# Side-chain replacements in a minibinder against a nucleotidyltransferase domain

The starting design is a 67-residue minibinder that lays two helices against a mostly helical surface of its target, a nucleotidyltransferase domain-containing protein from Euryarchaeota. All structures and rankings here are a prediction model's view of the interface, not laboratory measurements.

Target sequence: MFDDTNILSGVSFTLLRFLGRHYRDGYYVRELARLLEIGVGSASVSLARLADAGLVHREERGRLVIYQAAMESPLLREVKVCATLIELNPLILRLRGDGVMRAILFGSAATGDDTHESDIDLLIETDDARAVAACIASAQAGLDREISPLILTPREFRSLKIADPALYERICAGKVLIEEEP

Starting design: SPQQSNGVLRRAAARYRRKIEVGRRELAAAEADESMDPEARRRRIRKLRALIAILRALLEKVEAVLQ

Predicted structure:
């Protein structure tokens, strides 16, 4: 059932996702409206609301206003991670159906430091690398960003702690998407 | 287990629900606070309403995926 909150929320999410992934740049309202194919009025109302919530910065330049992601906001970083998780969910469901034992999102996408050009770093622990590679190739068509998979057997993953402890720690600090529980 | 693969999103949804509840209580308190500077009170109310609306949107997106 539609209401004003839901309509504005859709535009707000679209704006947050875009601004968060382009956080190095500021944008005018008309620019965002054109790029995202949304109404200028809806964009303006939504941007004002996002600024009120502290998720974007509003800066006046003469008679025009520039909006830019507020990267110091922990909530903005959560929105960015959540947007990536939502986009990955179809892949995660397929990997789970293929018996994958562990999948971890790591790197900039897991911390919300990612841009639209960032790879999506995934650790995938499996005995069937070919099946996983095929799943990823199929899922790639539905994503704007490249998946950068690290596909390891259980033995290889255990060995990583010794072979490359810095990488192992970065992976383990990530977001666990699939984990087989005892 | 299907529930393990969705755990991250389920935990995010729970976090958003808690943040919405906290925000609603703070909004009610701000709306009732006649002793606050009127302009500061209006700014706080506006901020809390915006925050709640955004959290509800995020929760809706997550819940749609979890269905």
């Amino acid at each position: 059932m539609f209401d004003d909150t839901n309509i504005l929320s859709g535009v707000s999410f679209t704006l947050l996702r875009f601004l968060g992934r382009h956080y190095r740049d500021g944008y005018y309202v008309r620019e965002l409206a054109r790029l995202l194919e949304i109404g200028v009025g809806s964009a303006s109302v939504s941007l004002a609301r996002l600024a009120d919530a502290g998720l974007v910065h509003r800066e006046e330049r003469g008679r025009l206003v520039i909006y830019q992601a507020a990267m110091e906001s922990p909530l903005l970083r959560e929105v960015k991670v959540c947007a990536t998780l939502i986009e990955l969910n179809p892949l995660i469901l397929r990997l789970r159906g293929d018996g994958v034992m562990r999948a971890i999102l790591f790197g900039s996408a897991a911390t919300g430091d990612d841009t639209h050009e960032s790879d999506i770093d995934l650790l995938i622990e499996t005995d069937d690398a070919r099946a996983v590679a095929a799943c990823i190739a199929s899922a790639q068509a539905g994503l704007d960003r490249e998946i950068s998979p690290l596909i390891l057997t259980p033995r290889e993953f255990r060995s990583l702690k010794i072979a490359d402890p810095a990488l192992y720690e970065r992976i383990c600090a990530g977001k666990v998407l699939i984990e087989e529980e005892p | 287990s299907p529930q393990q693969s969705n755990g991250v999103l389920r935990r995010a949804a729970a976090r958003y629900r808690r943040k919405i509840e906290v925000g609603r209580r703070e909004l009610a308190a701000a709306e009732a606070d006649e002793s606050m500077d009127p302009e500061a009170r209006r700014r706080r109310i506006r901020k809390l309403r915006a925050l709640i609306a955004i959290l509800r949107a995020l929760l809706e997106k997550v819940e749609a995926v979890l269905q």

Target residues are always identified as such; all others belong to the binder. On helix 1, S5 meets target R96, V8 and L9 share target L85, and R15 forms a salt bridge with target E78. Helix 2 runs from a salt bridge between R46 and target D52, through nonpolar contacts made by I54, L55 and L58, to V65 against target I86 and N89.

Each design is made from, and compared with, the best one so far, called the template.

## 1. R46->N and K61->Y

With R46->N and K61->Y on helix 2, the design ranks lower than the start. N46 gives up the salt bridge to target D52, while Y61 keeps the lysine's contact with target F13 and adds target I86. Elsewhere, Y16 gains a hydrogen bond to target E78, but A57 and L58 part from target S9 and F13, respectively. Either replacement could be responsible, and neither is kept.

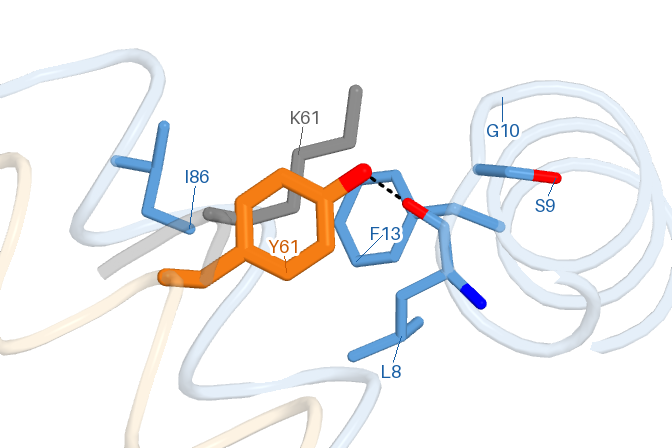
K61->Y, with the old side chain gray, the new one orange, and target L8, S9, G10, F13 and I86 blue. Here and below, any dashes link polar atoms that lie close in one sampled model; some don't hold up in repeat predictions, and the text doesn't count them.

## 2. Y16->N

Y16->N on helix 1 ranks far worse. The tyrosine only grazes target E78 and C82, yet with asparagine the binder cannot be placed reliably. Such light contacts do not explain so large a drop; the ring may also support the binder's own fold. Y16 stays.

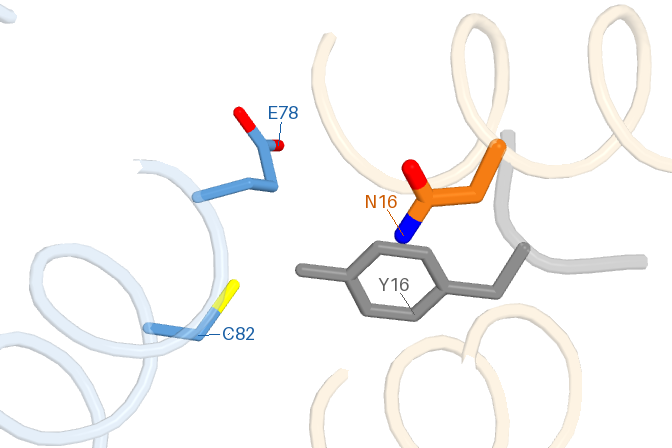
Y16->N beside target E78 and C82.

## 3. L9->F

The helix 1 replacement L9->F ranks higher. Leucine touches only target L85, whereas phenylalanine also reaches target I86 and N89, suggesting that the larger ring covers this partly nonpolar patch more fully. Hydrogen bonds appear from R11 to the backbone of target V176 and from Y16 to target E78. These gains apparently outweigh some lost packing at A50, I54 and A57, and the approach of R15 to the like-charged target K175. This design becomes the template.

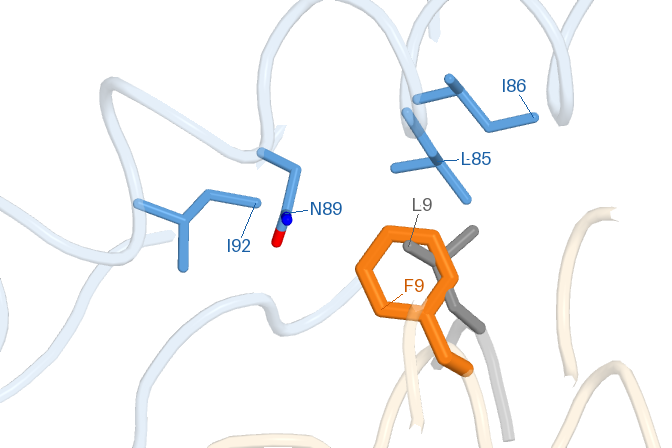
L9->F with target L85, I86, N89 and I92.

## 4. S5->A and L51->Q

Combining S5->A on helix 1 with L51->Q on helix 2 gives a design that ranks far lower. In the template, S5 rests on target R96 and hydrogen-bonds to it through the backbone, while L51 lies against target A53. The variant docks differently, with A5 on target A133 and Q51 lacking a consistent partner. This comparison cannot separate the two effects, and the template is unchanged.

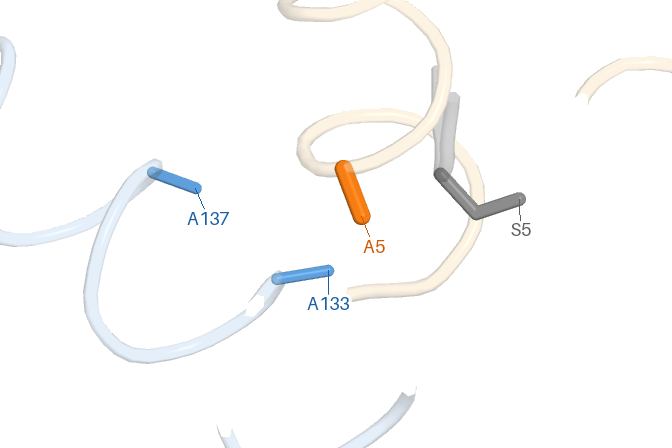
S5->A near target A133 and A137, with the old binder overlaid on the new pose.

## 5. L51->Q and A57->D

Pairing L51->Q with A57->D, both on helix 2, ranks better. Glutamine retains the leucine's contact with target A53, adds a hydrogen bond to that residue's backbone and reaches target L75. Position 57 stays peripheral, brushing target F13 instead of target L8. The new hydrogen bond is a plausible source of the gain, although neither replacement is tested alone. Since Q51 is tolerated here, S5->A is the likelier cause of the drop in design 4. Both Q51 and D57 enter the template.

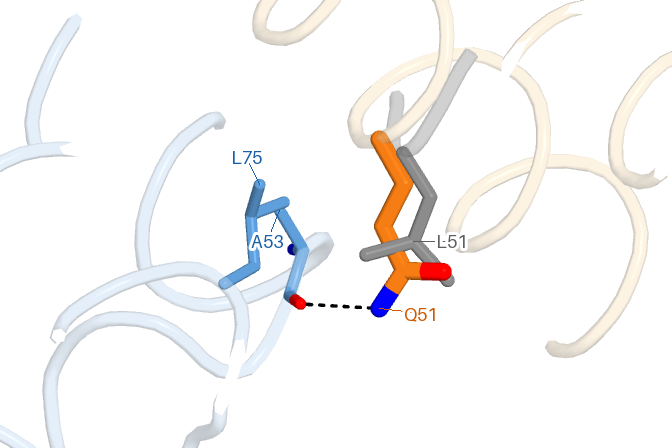
L51->Q with target A53 and L75.

## 6. L58->F

L58->F on helix 2 ranks below the template. Leucine sits among target F13, V79 and C82; phenylalanine trades target C82 for target L16. Although R46 gains contact with target D52, K47 loses it, Y16 loses its hydrogen bond to target E78, and I54 leaves target L75. The ring may be too bulky to fit without disturbing its neighbours, and L58 is retained.

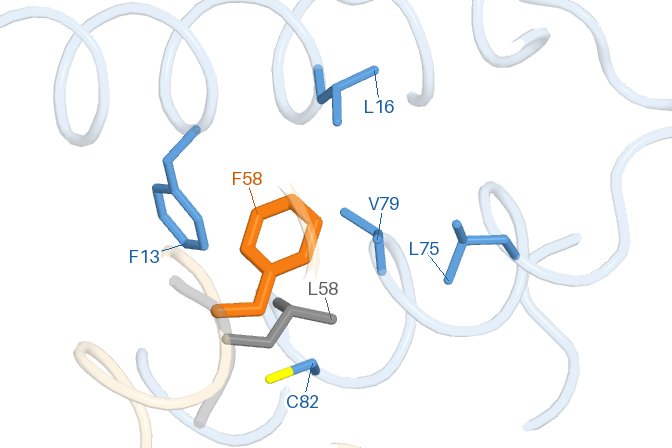
L58->F among target F13, L16, L75, V79 and C82.

## 7. R46->L

R46->L leaves the ranking about level. In this template the arginine only skims target D52, so a leucine with no persistent target contact probably sacrifices little. Farther along helix 2, K47 loses target D52, A53 gains target I7, and I54 gains target I7 and L8. The replacement is not carried forward.

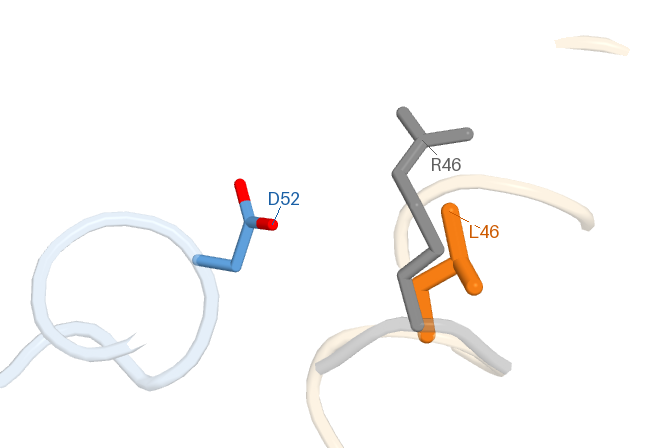
R46->L near target D52.

## 8. R46->K

The design with R46->K ranks about the same as the template. Lysine turns the arginine's marginal contact with target D52 into packing and a salt bridge, while K47 loses its contact there. An ion pair at the interface rim may add little because water competes for both charges, which would also fit the leucine result. R46 remains.

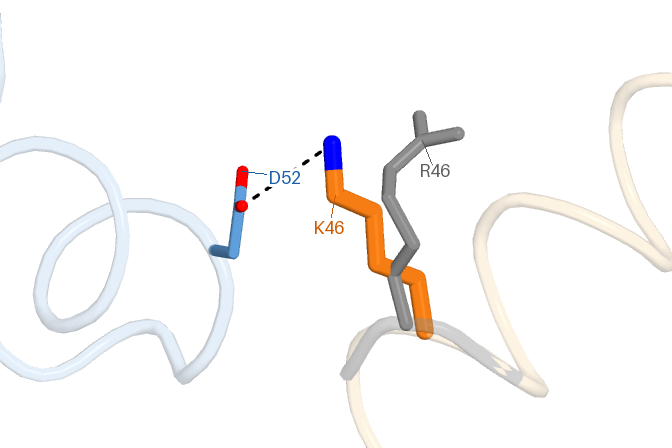
R46->K near target D52.

## 9. A50->I

With A50->I on helix 2, the design ranks higher. Alanine contacts only target A53, whereas isoleucine extends to target R49 as well, perhaps covering the nonpolar stem of that arginine. L58 also gains target E78, although K47 no longer rests on target D52, nor Q51 on target A53. I50 joins the template.

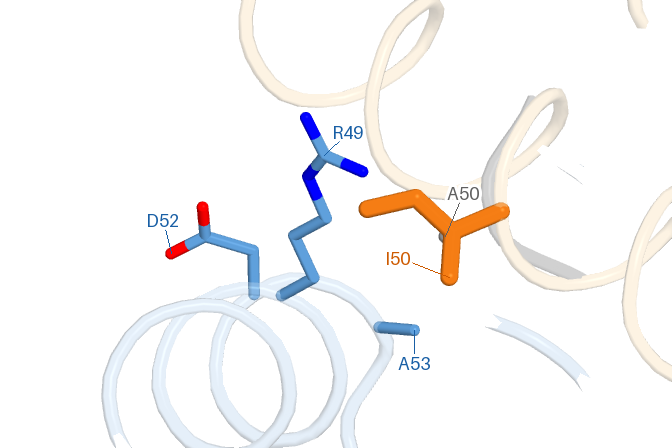
A50->I with target R49, D52 and A53.

## 10. S1->T and L55->R

Together, S1->T and L55->R rank far worse, and the prediction settles on no reliable arrangement. In the template, S1 lies in the terminal loop without a regular target partner, while L55 on helix 2 presses against target L75. Placing a charge in that leucine pairing is the more probable cause, though it is not isolated. Both replacements are dropped.

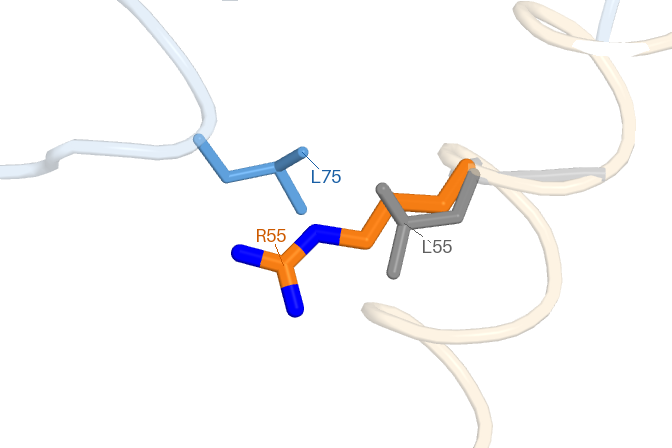
L55->R beside target L75, with the variant overlaid on the template's pose.

## 11. V8->Y and V65->L

The design carrying V8->Y and V65->L ranks lower. Y8 keeps the valine's contacts with target L85 and L177 and adds target K175. L65 settles on target N89, where valine only brushes target I86 and N89. D57 and K61 pick up contacts, but F9 loses target I86 and N89, and R11 loses its hydrogen bond to target V176. One or both larger side chains may shift helix 1, and neither is kept.

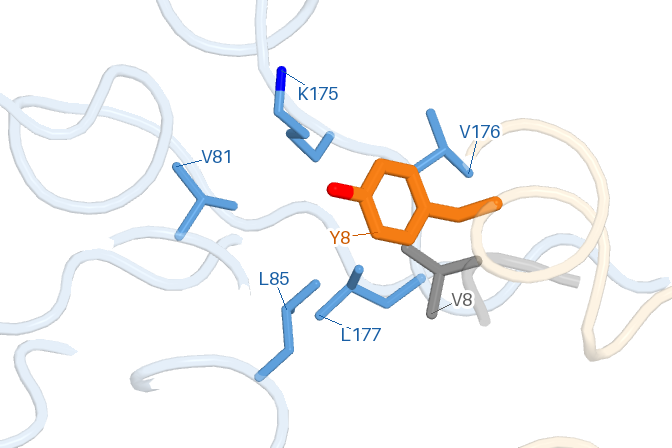
V8->Y with target V81, L85, K175, V176 and L177.

## 12. V65->R

V65->R, near the end of helix 2, ranks far lower. Valine makes only light contact with target I86 and N89, yet the arginine variant has no dependable placement. A long, charged side chain may be hard to accommodate beside the patch that F9 occupies, although the contacts alone do not establish this. V65 stays.

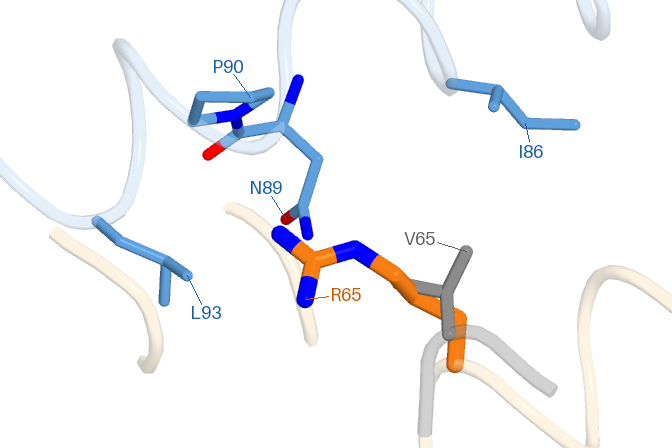
V65->R near target I86, N89, P90 and L93, with the variant overlaid on the template's pose.

## 13. V8->E and K47->Q

Introducing V8->E with K47->Q makes the design rank worse. E8 retains target L85 and L177 and adds target K175, while Q47 touches target A53 just as lysine does. The contacts offer no clear explanation, though a carboxylate between leucines may pay a price for shedding water. Neither replacement is isolated or retained.

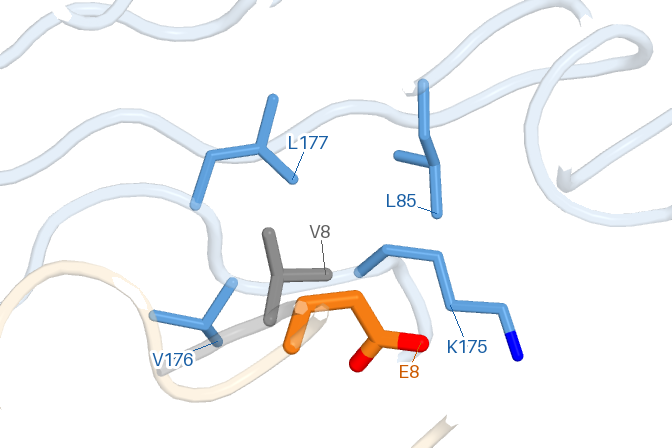
V8->E with target L85, K175, V176 and L177.

## 14. L58->Q

L58->Q ranks far below the template. Leucine nestles among target F13, E78, V79 and C82, and with glutamine the binder's position becomes uncertain. This largely nonpolar pocket probably cannot satisfy a buried amide, and the replacement is discarded.

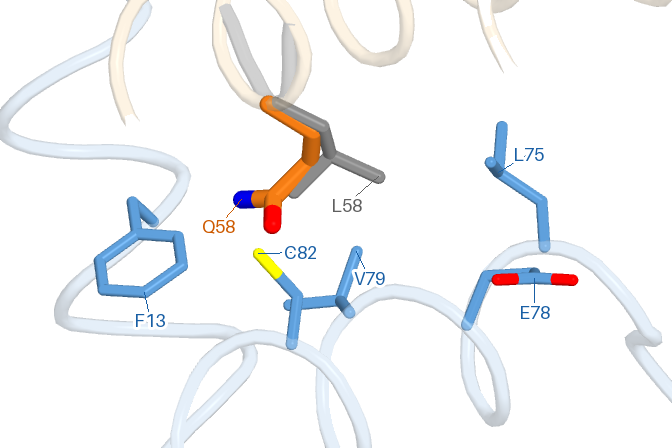
L58->Q among target F13, L75, E78, V79 and C82, with the variant overlaid on the template's pose.

## 15. L58->K

With L58->K, the design ranks far worse. The leucine's packing in the same pocket gives way to a complex that cannot be modelled with confidence. Although target E78 is nearby, burying a positive charge probably costs more than an ion pair could return. The template keeps L58.

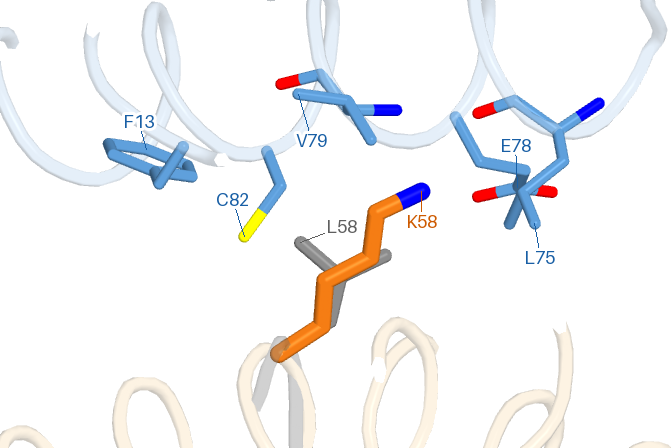
L58->K among target F13, L75, E78, V79 and C82, with the variant overlaid on the template's pose.

## The best design and what the target favors

Design 9 is the best overall, carrying L9->F, A50->I, L51->Q and A57->D. It ranks far higher than the start, and its interface is predicted with confidence.

Final sequence: SPQQSNGVFRRAAARYRRKIEVGRRELAAAEADESMDPEARRRRIRKLRIQIAILRDLLEKVEAVLQ

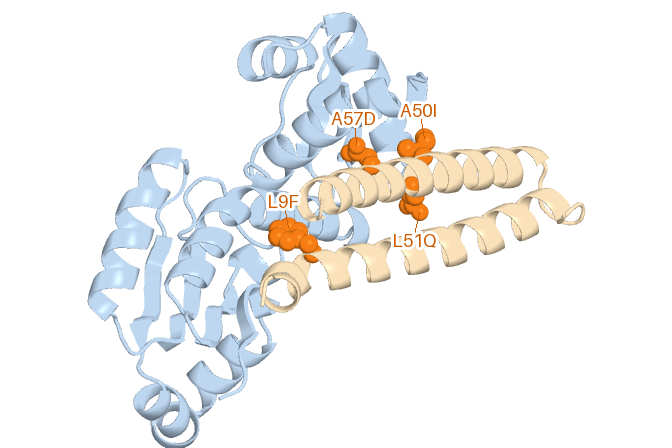
The final complex, with the target pale blue, the binder pale orange and side chains that differ from the start as orange spheres.

On helix 1, the predictions favor phenylalanine at position 9 across target L85, I86 and N89, and tyrosine at 16 against target E78 and C82. Around these, R11 hydrogen-bonds to the backbone of target V176 and R15 pairs with target E78. Serine at 5 and a compact nonpolar residue at 8 also appear preferable, on the evidence of paired replacements only.

On helix 2, they favor leucine at 58 in the pocket formed by target F13, V79 and C82, and isoleucine at 50 over target R49 and A53. Less directly, they support glutamine at 51 bonded to the backbone of target A53, and leucine at 55 on target L75. Position 46 accepts arginine, lysine or leucine about equally. The changes to avoid, according to the predictions, are polar, charged or bulkier side chains at 58, asparagine at 16, arginine at 65 and probably a charge at 55 or 8.